# Shaping a nanobody against a TF-B3 domain-containing protein

A tryptophan near the end of the target chain offers a binder two handles: a broad aromatic ring and a stretch of strand backbone open to hydrogen bonding. The target is a TF-B3 domain-containing protein from Crotonoideae, and the binder is a nanobody.

Target sequence: MAHKKEIIGDIPNGTKVFSKKLGKTDREAQLIIPTKVLKQFPIQNGYYERDFTACDAQDRQWEFILAIRQTGEHEKPFLRPPKWHEFVMAHGLSRDDADYGVVFYSDNNGPLQVRGLRKNQNSLFGQPLWEQV

Starting nanobody: QVQLVESGGGVVQPGRSLRLSCAASGFTSSIKAMGWYRQAPGKQRELVARISIGSGSTNYADSVKGRFTISRDNSKNTMYLQMNSLKPEDTAVYYCAAIVEIGFGYFSGHWGQGTQVTVSS

Co-folded model of the target and the binder:
């Protein structure tokens, strides 16, 4: 992984949609998403999924599917396999050698962006450090 | 990418002053804090001073309070460390550092190359 002297990408100015530390389910199957994301990316009444396409740092498009479960009173949305898991594997996010995370953000009038993150063991100015993967 | 370039190090006599500069370039709008660390031979790198970009609030190591002042010129994206009343114990390599937000609440760290400060009679 990059040493502390290396710079791994900056996120351009934009608006965060959500971020999270990846749990076991996120690494192995589907990404569980905060319900508030549905306010910004609603699923049409009568449907249970929608497109949720995002670009990574290499300008590759990832055609995720944002879904809700048909059952349950308070369903959390999620990104479906296999597309989510393909992203996990492509960015090395399934490993258990560190904490990993993901951030989705809107790039000022541009497409939705996604970045994988790996926690650095070091801190700076009292802040834990992360690097893009 | 954010890049940090340091200047102003040198050799000075005890009691004298130096001013270090750290120029930031690249995607500088994402910088949330900047500051200085130092590392003396055989010792661990230690925080000297920090300034938060948004609030402008500052923080100093106890060993330098009252002698060193960190400041920033927003128009030039440049941070300064004014080091007064220098002591031999201040001899170290001084590193400019910055944290950059890479996602709201997640930060990456960036370092300059270091500049030597030597205080000797």
């Amino acid at each position: 992984m990059a040493h502390k002297k290396e710079i791994i990408g900056d996120i351009p100015n934009g608006t965060k949609v959500f971020s999270k530390k990846l749990g076991k389910t996120d690494r192995e199957a589907q990404l569980i998403i905060p319900t508030k994301v549905l306010k910004q990316f609603p699923i049409q009444n009568g449907y249970y999924e929608r497109d949720f396409t995002a670009c990574d740092a290499q300008d590759r498009q990832w055609e995720f599917i944002l879904a809700i479960r048909q059952t349950g009173e308070h369903e959390k949305p999620f990104l479906r396999p296999p597309k989510w898991h393909e992203f996990v594997m492509a960015h090395g996010l399934s490993r258990d050698d560190a904490d990993y995370g993901v951030v989705f953000y809107s790039d000022n009038n541009g497409p939705l962006q996604v970045r994988g993150l790996r926690k650095n063991q070091n801190s700076l100015f009292g802040q834990p450090l992360w690097e893009q993967v | 990418q954010v890049q940090l370039v340091e200047s102003g190090g040198g050799v000075v006599q005890p009691g004298r002053s130096l001013r270090l500069s750290c120029a930031a370039s690249g995607f500088t709008s994402s910088i949330k804090a900047m500051g200085w660390y130092r590392q003396a031979p055989g010792k661990q790198r230690e925080l000297v001073a920090r300034i938060s970009i948004g609030s402008g609030s500052t923080n100093y190591a106890d060993s330098v309070k009252g002698r060193f002042t960190i400041s920033r010129d927003n128009s030039k994206n440049t941070m300064y460390l004014q080091m007064n009343s220098l002591k031999p114990e201040d001899t170290a390599v001084y590193y400019c550092a910055a944290i950059v937000e890479i996602g709201f609440g997640y930060f990456s760290g960036h370092w300059g190359q270091g500049t030597q400060v030597t205080v000797s009679s």

Numbering is sequential along each chain rather than by an antibody scheme. The tryptophan, target Trp130, meets the nanobody's third binding loop, CDR3, while framework and loop residues surround target Leu124 and Phe125. Each design is compared with its parent, the best design so far. Every structure, gain, loss and neutral result here is computed, not measured.

## Design 1: Ile102Gln + His110Phe

Assuming the binder acquires Ile102Gln + His110Phe, the complex is predicted to be less stable. In CDR3, Ile102 rests against target Ile11, Leu117, Trp130 and Glu131, whereas His110 only grazes the target. The variant cannot be placed reliably. Polar glutamine may suit this largely hydrophobic patch poorly, but neither substitution is tested alone.

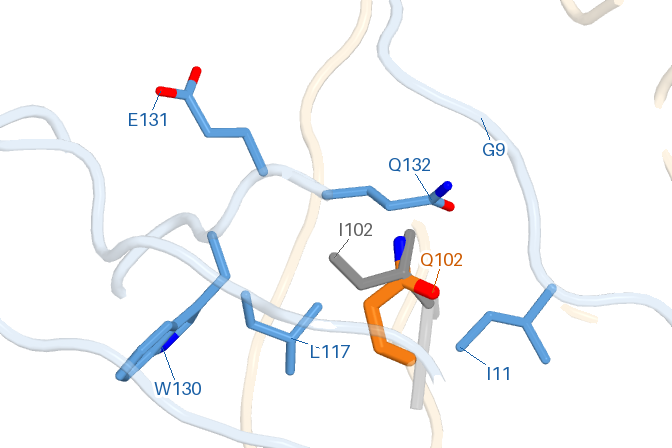
Ile102Gln on the parent's pose near target Ile11, Leu117 and Trp130, with the old side chain gray, the new orange and target residues blue. Throughout, dashed lines are the polar contacts of just the one model drawn; only those that persist from model to model count as bonds in the text.

## Design 2: Tyr106Phe + Phe107Leu

The bottom line on Tyr106Phe + Phe107Leu: predicted binding is essentially unaffected. Without its hydroxyl, CDR3 residue 106 still meets target Ser19, Leu117 and Trp130, and adds Lys20 and Lys21. Leu107 preserves the backbone hydrogen bond to target Trp130. Even a new salt bridge from binder Glu101 to target Lys16 brings no net gain, so the parent stays.

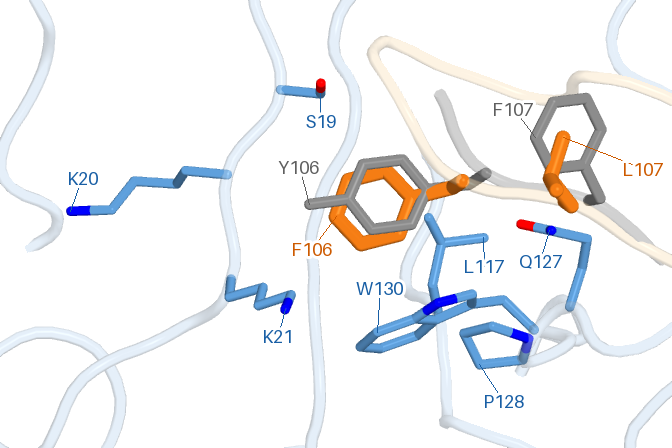
Tyr106Phe + Phe107Leu beside target Ser19, Leu117, Gln127 and Trp130.

## Design 3: Val100Tyr + Phe107Leu

The binder bearing Val100Tyr + Phe107Leu is predicted to far outperform the parent. CDR3 residue 100 makes no lasting target contact before or after, and residue 107 keeps its contacts with target Gln127 and Trp130.

The pose shifts, however. Binder Ser108 gains a hydrogen bond to the target's Trp130 backbone, Phe104 reaches target Ile11 and Val103, and Ile102 leaves target Leu117. Tyr100 may reshape the loop, though its contribution is not isolated. Both substitutions carry forward.

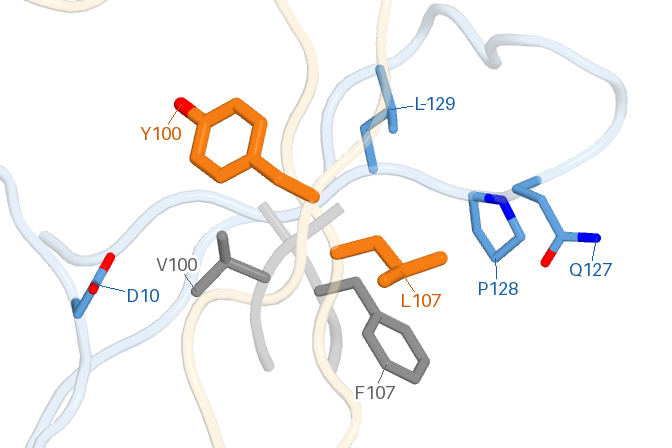
Val100Tyr + Phe107Leu with target Asp10, Gln127, Pro128 and Leu129.

## Design 4: Ala97Ile + Tyr106Leu

With Ala97Ile + Tyr106Leu, the complex is expected to be far less stable. The parent's Ala97, at the base of CDR3, touches target Leu124, and its Tyr106 lies against target Leu117 and Trp130. No dependable pose emerges; crowding at 97 and losing the ring at 106 are both plausible causes.

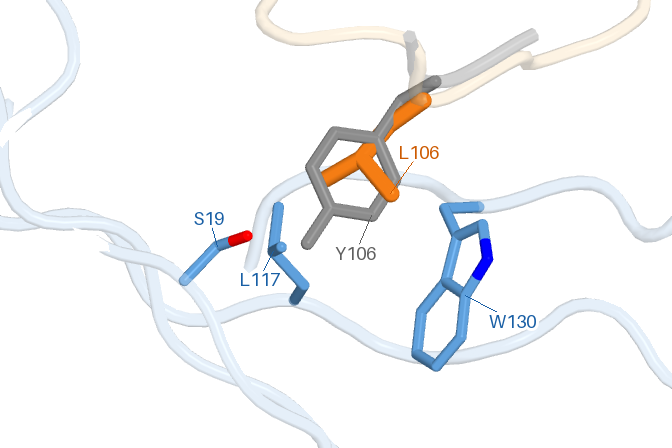
Tyr106Leu beside target Ser19, Leu117 and Trp130.

## Design 5: Ile102Met + Phe104Leu

The verdict on Ile102Met + Phe104Leu is much poorer predicted binding. In the parent, Ile102 contacts target Trp130 and Glu131, while Phe104 covers target Ile11, Gly14 through Lys16, Val103 and Tyr105. Both replacements are hydrophobic, which suggests that shape matters, although the new pose is uncertain.

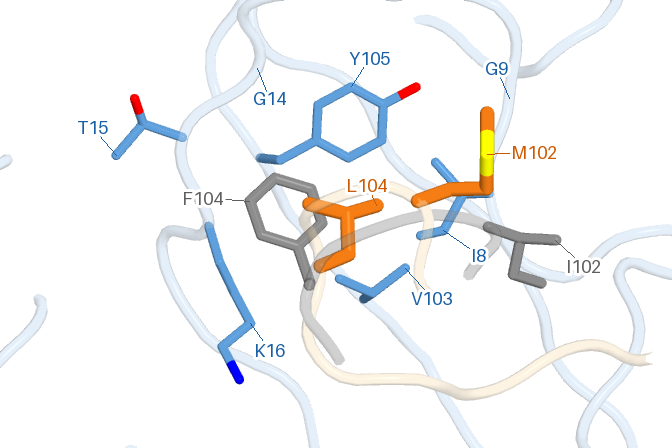
Ile102Met + Phe104Leu near target Gly14, Thr15, Lys16 and Tyr105.

## Design 6: Ile99Trp + Ser108Ile

The binder carrying Ile99Trp + Ser108Ile underperforms the parent in the prediction. It adopts a different pose, in which CDR3 residue 99 keeps target Leu124 but trades Phe125 and Gln127 for Leu129. Ile108, lacking serine's hydroxyl, bonds to target Trp130 through its backbone instead. Added bulk at either position may force the rearrangement.

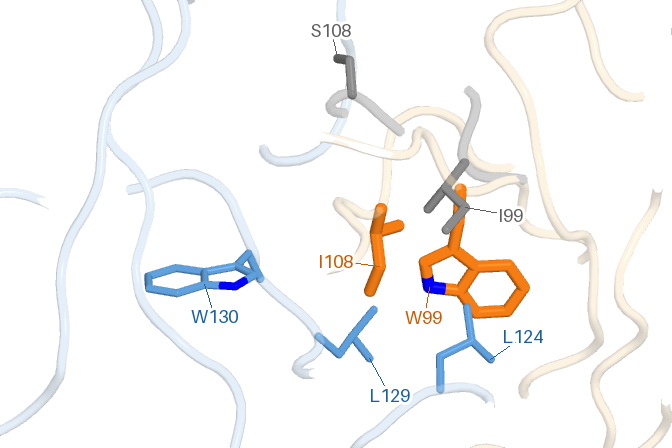
Ile99Trp + Ser108Ile near target Leu124, Leu129 and Trp130, with the parent laid onto the new pose.

## Design 7: Arg50Ser + Ala97Ile

If the binder takes on Arg50Ser + Ala97Ile, the modelled complex is much less stable. Residue 50, in CDR2, still touches target Phe125, but Ile97 loses alanine's contact with target Leu124. The pose shifts, and framework Tyr37 loses its hydrogen bond to the target's Phe125 backbone. As in design 4, isoleucine may be too large at 97, but its partner could also be responsible.

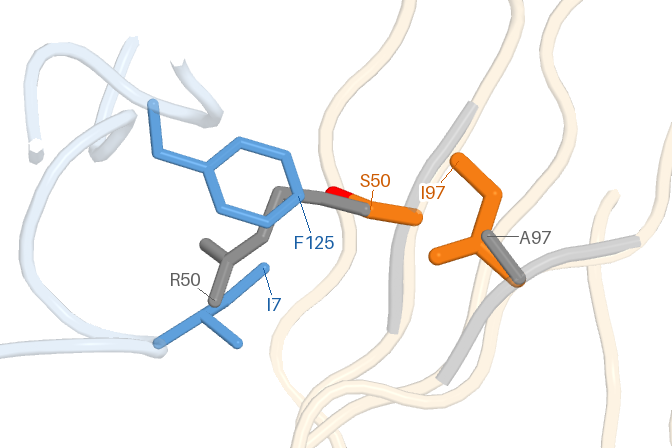
Arg50Ser + Ala97Ile with target Ile7 and Phe125, the parent superimposed on the new pose.

## Design 8: Met34Phe + Ile99Val

The net result of Met34Phe + Ile99Val is about the same predicted binding. CDR1 residue 34 only brushes target Phe125 in either form. The shorter Val99 gives up target Gln127 but holds Leu124 and Phe125, suggesting that this hydrophobic pair matters more. Neither substitution is kept.

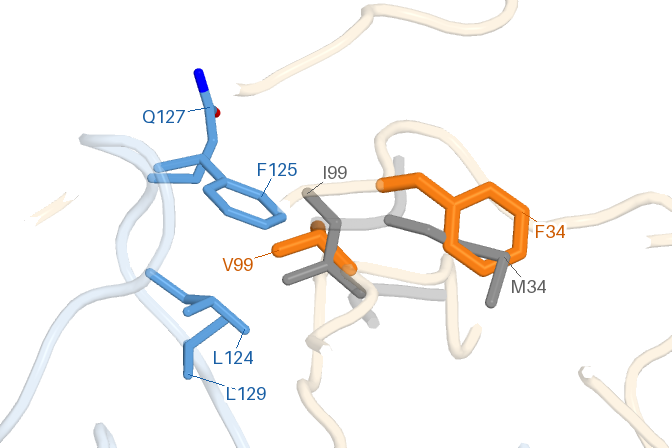
Met34Phe + Ile99Val beside target Leu124, Phe125 and Gln127.

## Design 9: Gly103Tyr

The binder bearing Gly103Tyr is predicted to outperform the parent. Glycine at this CDR3 position scarcely reaches target Ile11. Tyrosine lies against target Pro12, Val103, Tyr105, Arg115, Leu117 and Gln132, hydrogen bonding to Arg115 and Gln132. Its ring and hydroxyl appear well matched to this mixed nonpolar and polar surface. Binder Phe104 meanwhile exchanges target Ile11 and Val103 for Pro12. This design becomes the parent.

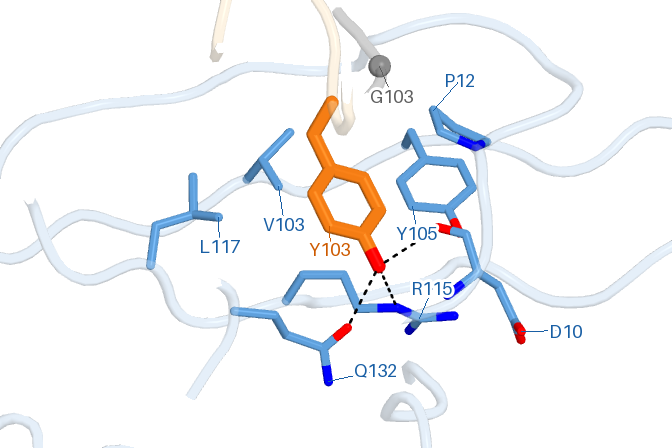
Gly103Tyr among target Pro12, Tyr105, Arg115, Leu117 and Gln132.

## Design 10: Ile102Val

Assuming the binder acquires Ile102Val, the complex is expected to be less stable. Isoleucine packs against target Trp130 and Glu131, whereas valine merely skims target Asp10 and Pro12. One carbon fewer apparently leaves the side chain too short to hold its place.

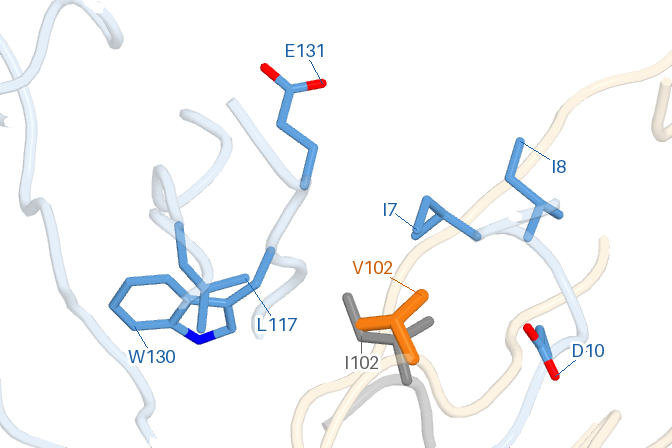
Ile102Val near target Asp10, Trp130 and Glu131.

## Design 11: Thr28Ser + Ile102Asn

The bottom line on Thr28Ser + Ile102Asn: far poorer predicted binding. Thr28, in CDR1, has no persistent target contact, so suspicion falls on placing a short, polar side chain against target Trp130. That echoes design 1, but remains an inference without a trustworthy pose.

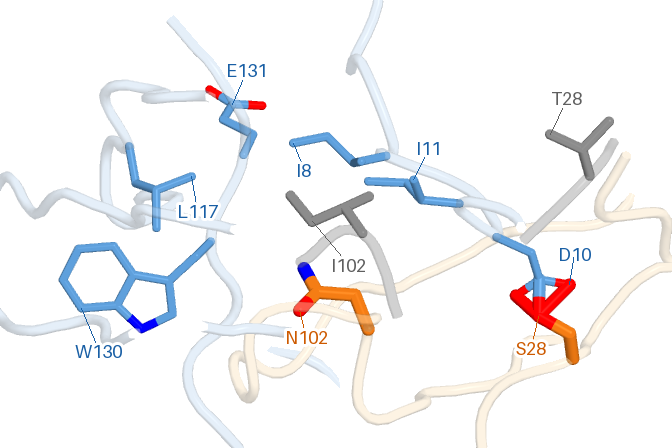
Thr28Ser + Ile102Asn with target Ile11, Leu117, Trp130 and Glu131.

## Design 12: Ser29Ile + Ser108Tyr

The binder with Ser29Ile + Ser108Tyr is computed to fall far behind the parent. Ser29, in CDR1, does not steadily engage the target, while Ser108 bonds to the target's Trp130 backbone. Tyrosine probably holds its hydroxyl too far out to do likewise, though the variant's placement is unresolved and either change could contribute.

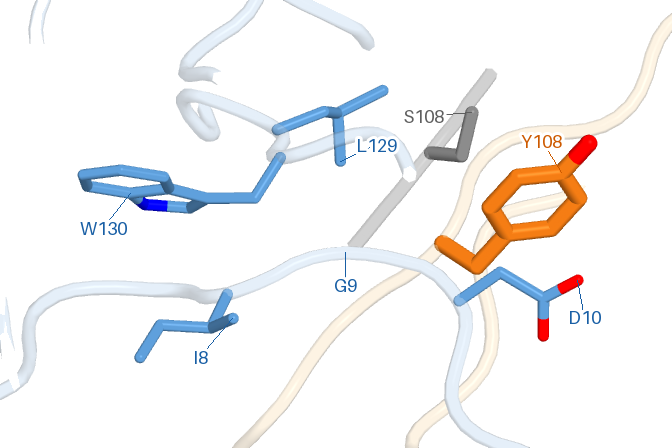
Ser108Tyr beside target Asp10, Leu129 and Trp130.

## Design 13: Phe104Leu

Given Phe104Leu alone, the predicted complex is far less stable. The phenylalanine spans target Pro12, Gly14, Thr15, Lys16 and Tyr105; leucine retains only Lys16, and the pose shifts. A flat ring seems to cover this strand surface as a branched chain cannot, which may also explain design 5.

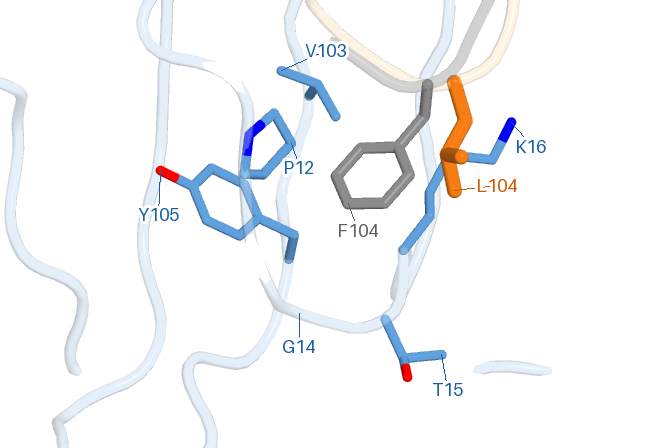
Phe104Leu with target Pro12, Gly14, Thr15, Lys16 and Tyr105.

## Design 14: Ile102Met + Tyr106Phe

The verdict on Ile102Met + Tyr106Phe is poorer predicted binding. Met102 still meets target Trp130 and Glu131, and Phe106 still meets target Ser19, Leu117 and Trp130. The contacts therefore do not explain the loss.

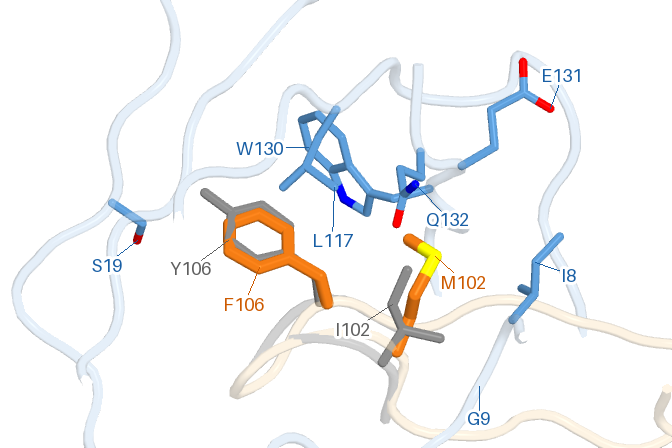
Ile102Met + Tyr106Phe beside target Ser19, Leu117, Trp130 and Glu131.

## Design 15: Tyr103Pro + Phe104Leu

The binder bearing Tyr103Pro + Phe104Leu is predicted to trail the parent by a wide margin. In a shifted pose, Pro103 sits on target Gly14 and Thr15, without tyrosine's hydrogen bonds, and Leu104 only grazes target Val17. Binder Ile102 also loses target Trp130, and Tyr106 loses target Ser19, so the disturbance seems to spread along CDR3.

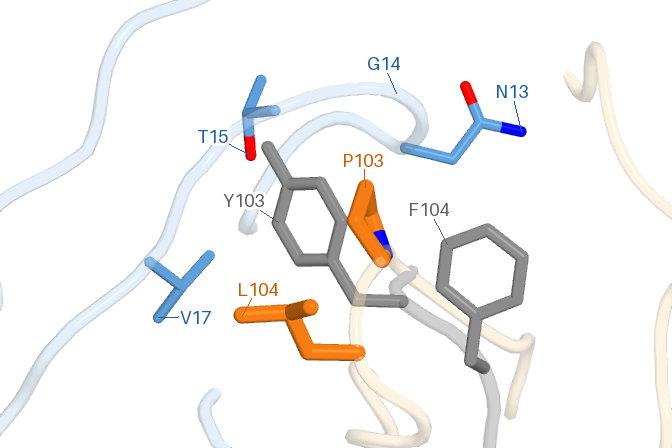
Tyr103Pro + Phe104Leu near target Gly14, Thr15 and Val17, with the parent laid onto the new pose.

## Design 16: Ser108Met

If the binder acquires Ser108Met, the complex is expected to be far less stable. Methionine has no hydroxyl to offer the target's Trp130 backbone, and no reliable pose results. Together with designs 6 and 12, this suggests that position 108 needs small size, a hydrogen bond donor, or both.

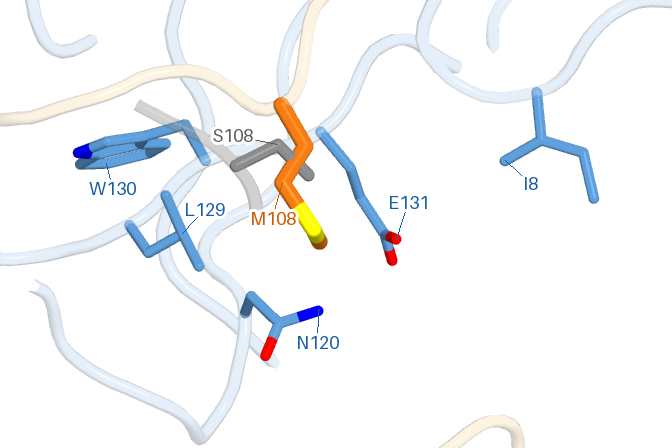
Ser108Met near target Leu129, Trp130 and Glu131.

## What the target wants from a binder

The best design overall is design 9, which carries Val100Tyr + Gly103Tyr + Phe107Leu and is predicted to bind far better than the start.

Final nanobody: QVQLVESGGGVVQPGRSLRLSCAASGFTSSIKAMGWYRQAPGKQRELVARISIGSGSTNYADSVKGRFTISRDNSKNTMYLQMNSLKPEDTAVYYCAAIYEIYFGYLSGHWGQGTQVTVSS

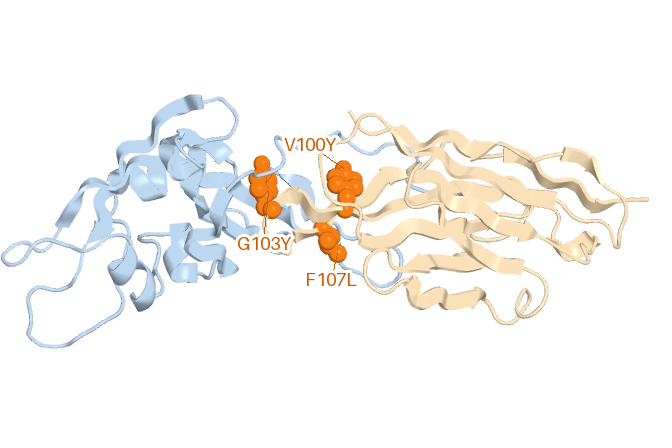
The final complex, with the target pale blue, the binder pale orange and side chains that differ from the start as orange spheres.

The predictions favor a CDR3 with isoleucine at 102 against target Trp130, tyrosine at 103 bonding to target Arg115 and Gln132, and phenylalanine at 104 across target Gly14 through Lys16. They also favor keeping a ring at 106, beside target Leu117, and serine at 108. Binder Leu107 bonds to target Trp130 through its backbone, and is favored together with Tyr100, which makes no steady contact.

Around target Leu124 and Phe125, the models support retaining binder Ala33, Tyr37, Leu47, Arg50, Ala97 and Trp111, with a modest aliphatic side chain at 99. They argue against shortening 102, removing the ring at 104 or enlarging 108. On the weaker evidence of paired substitutions, they also disfavor polar residues at 102 and extra bulk at 97 or 99.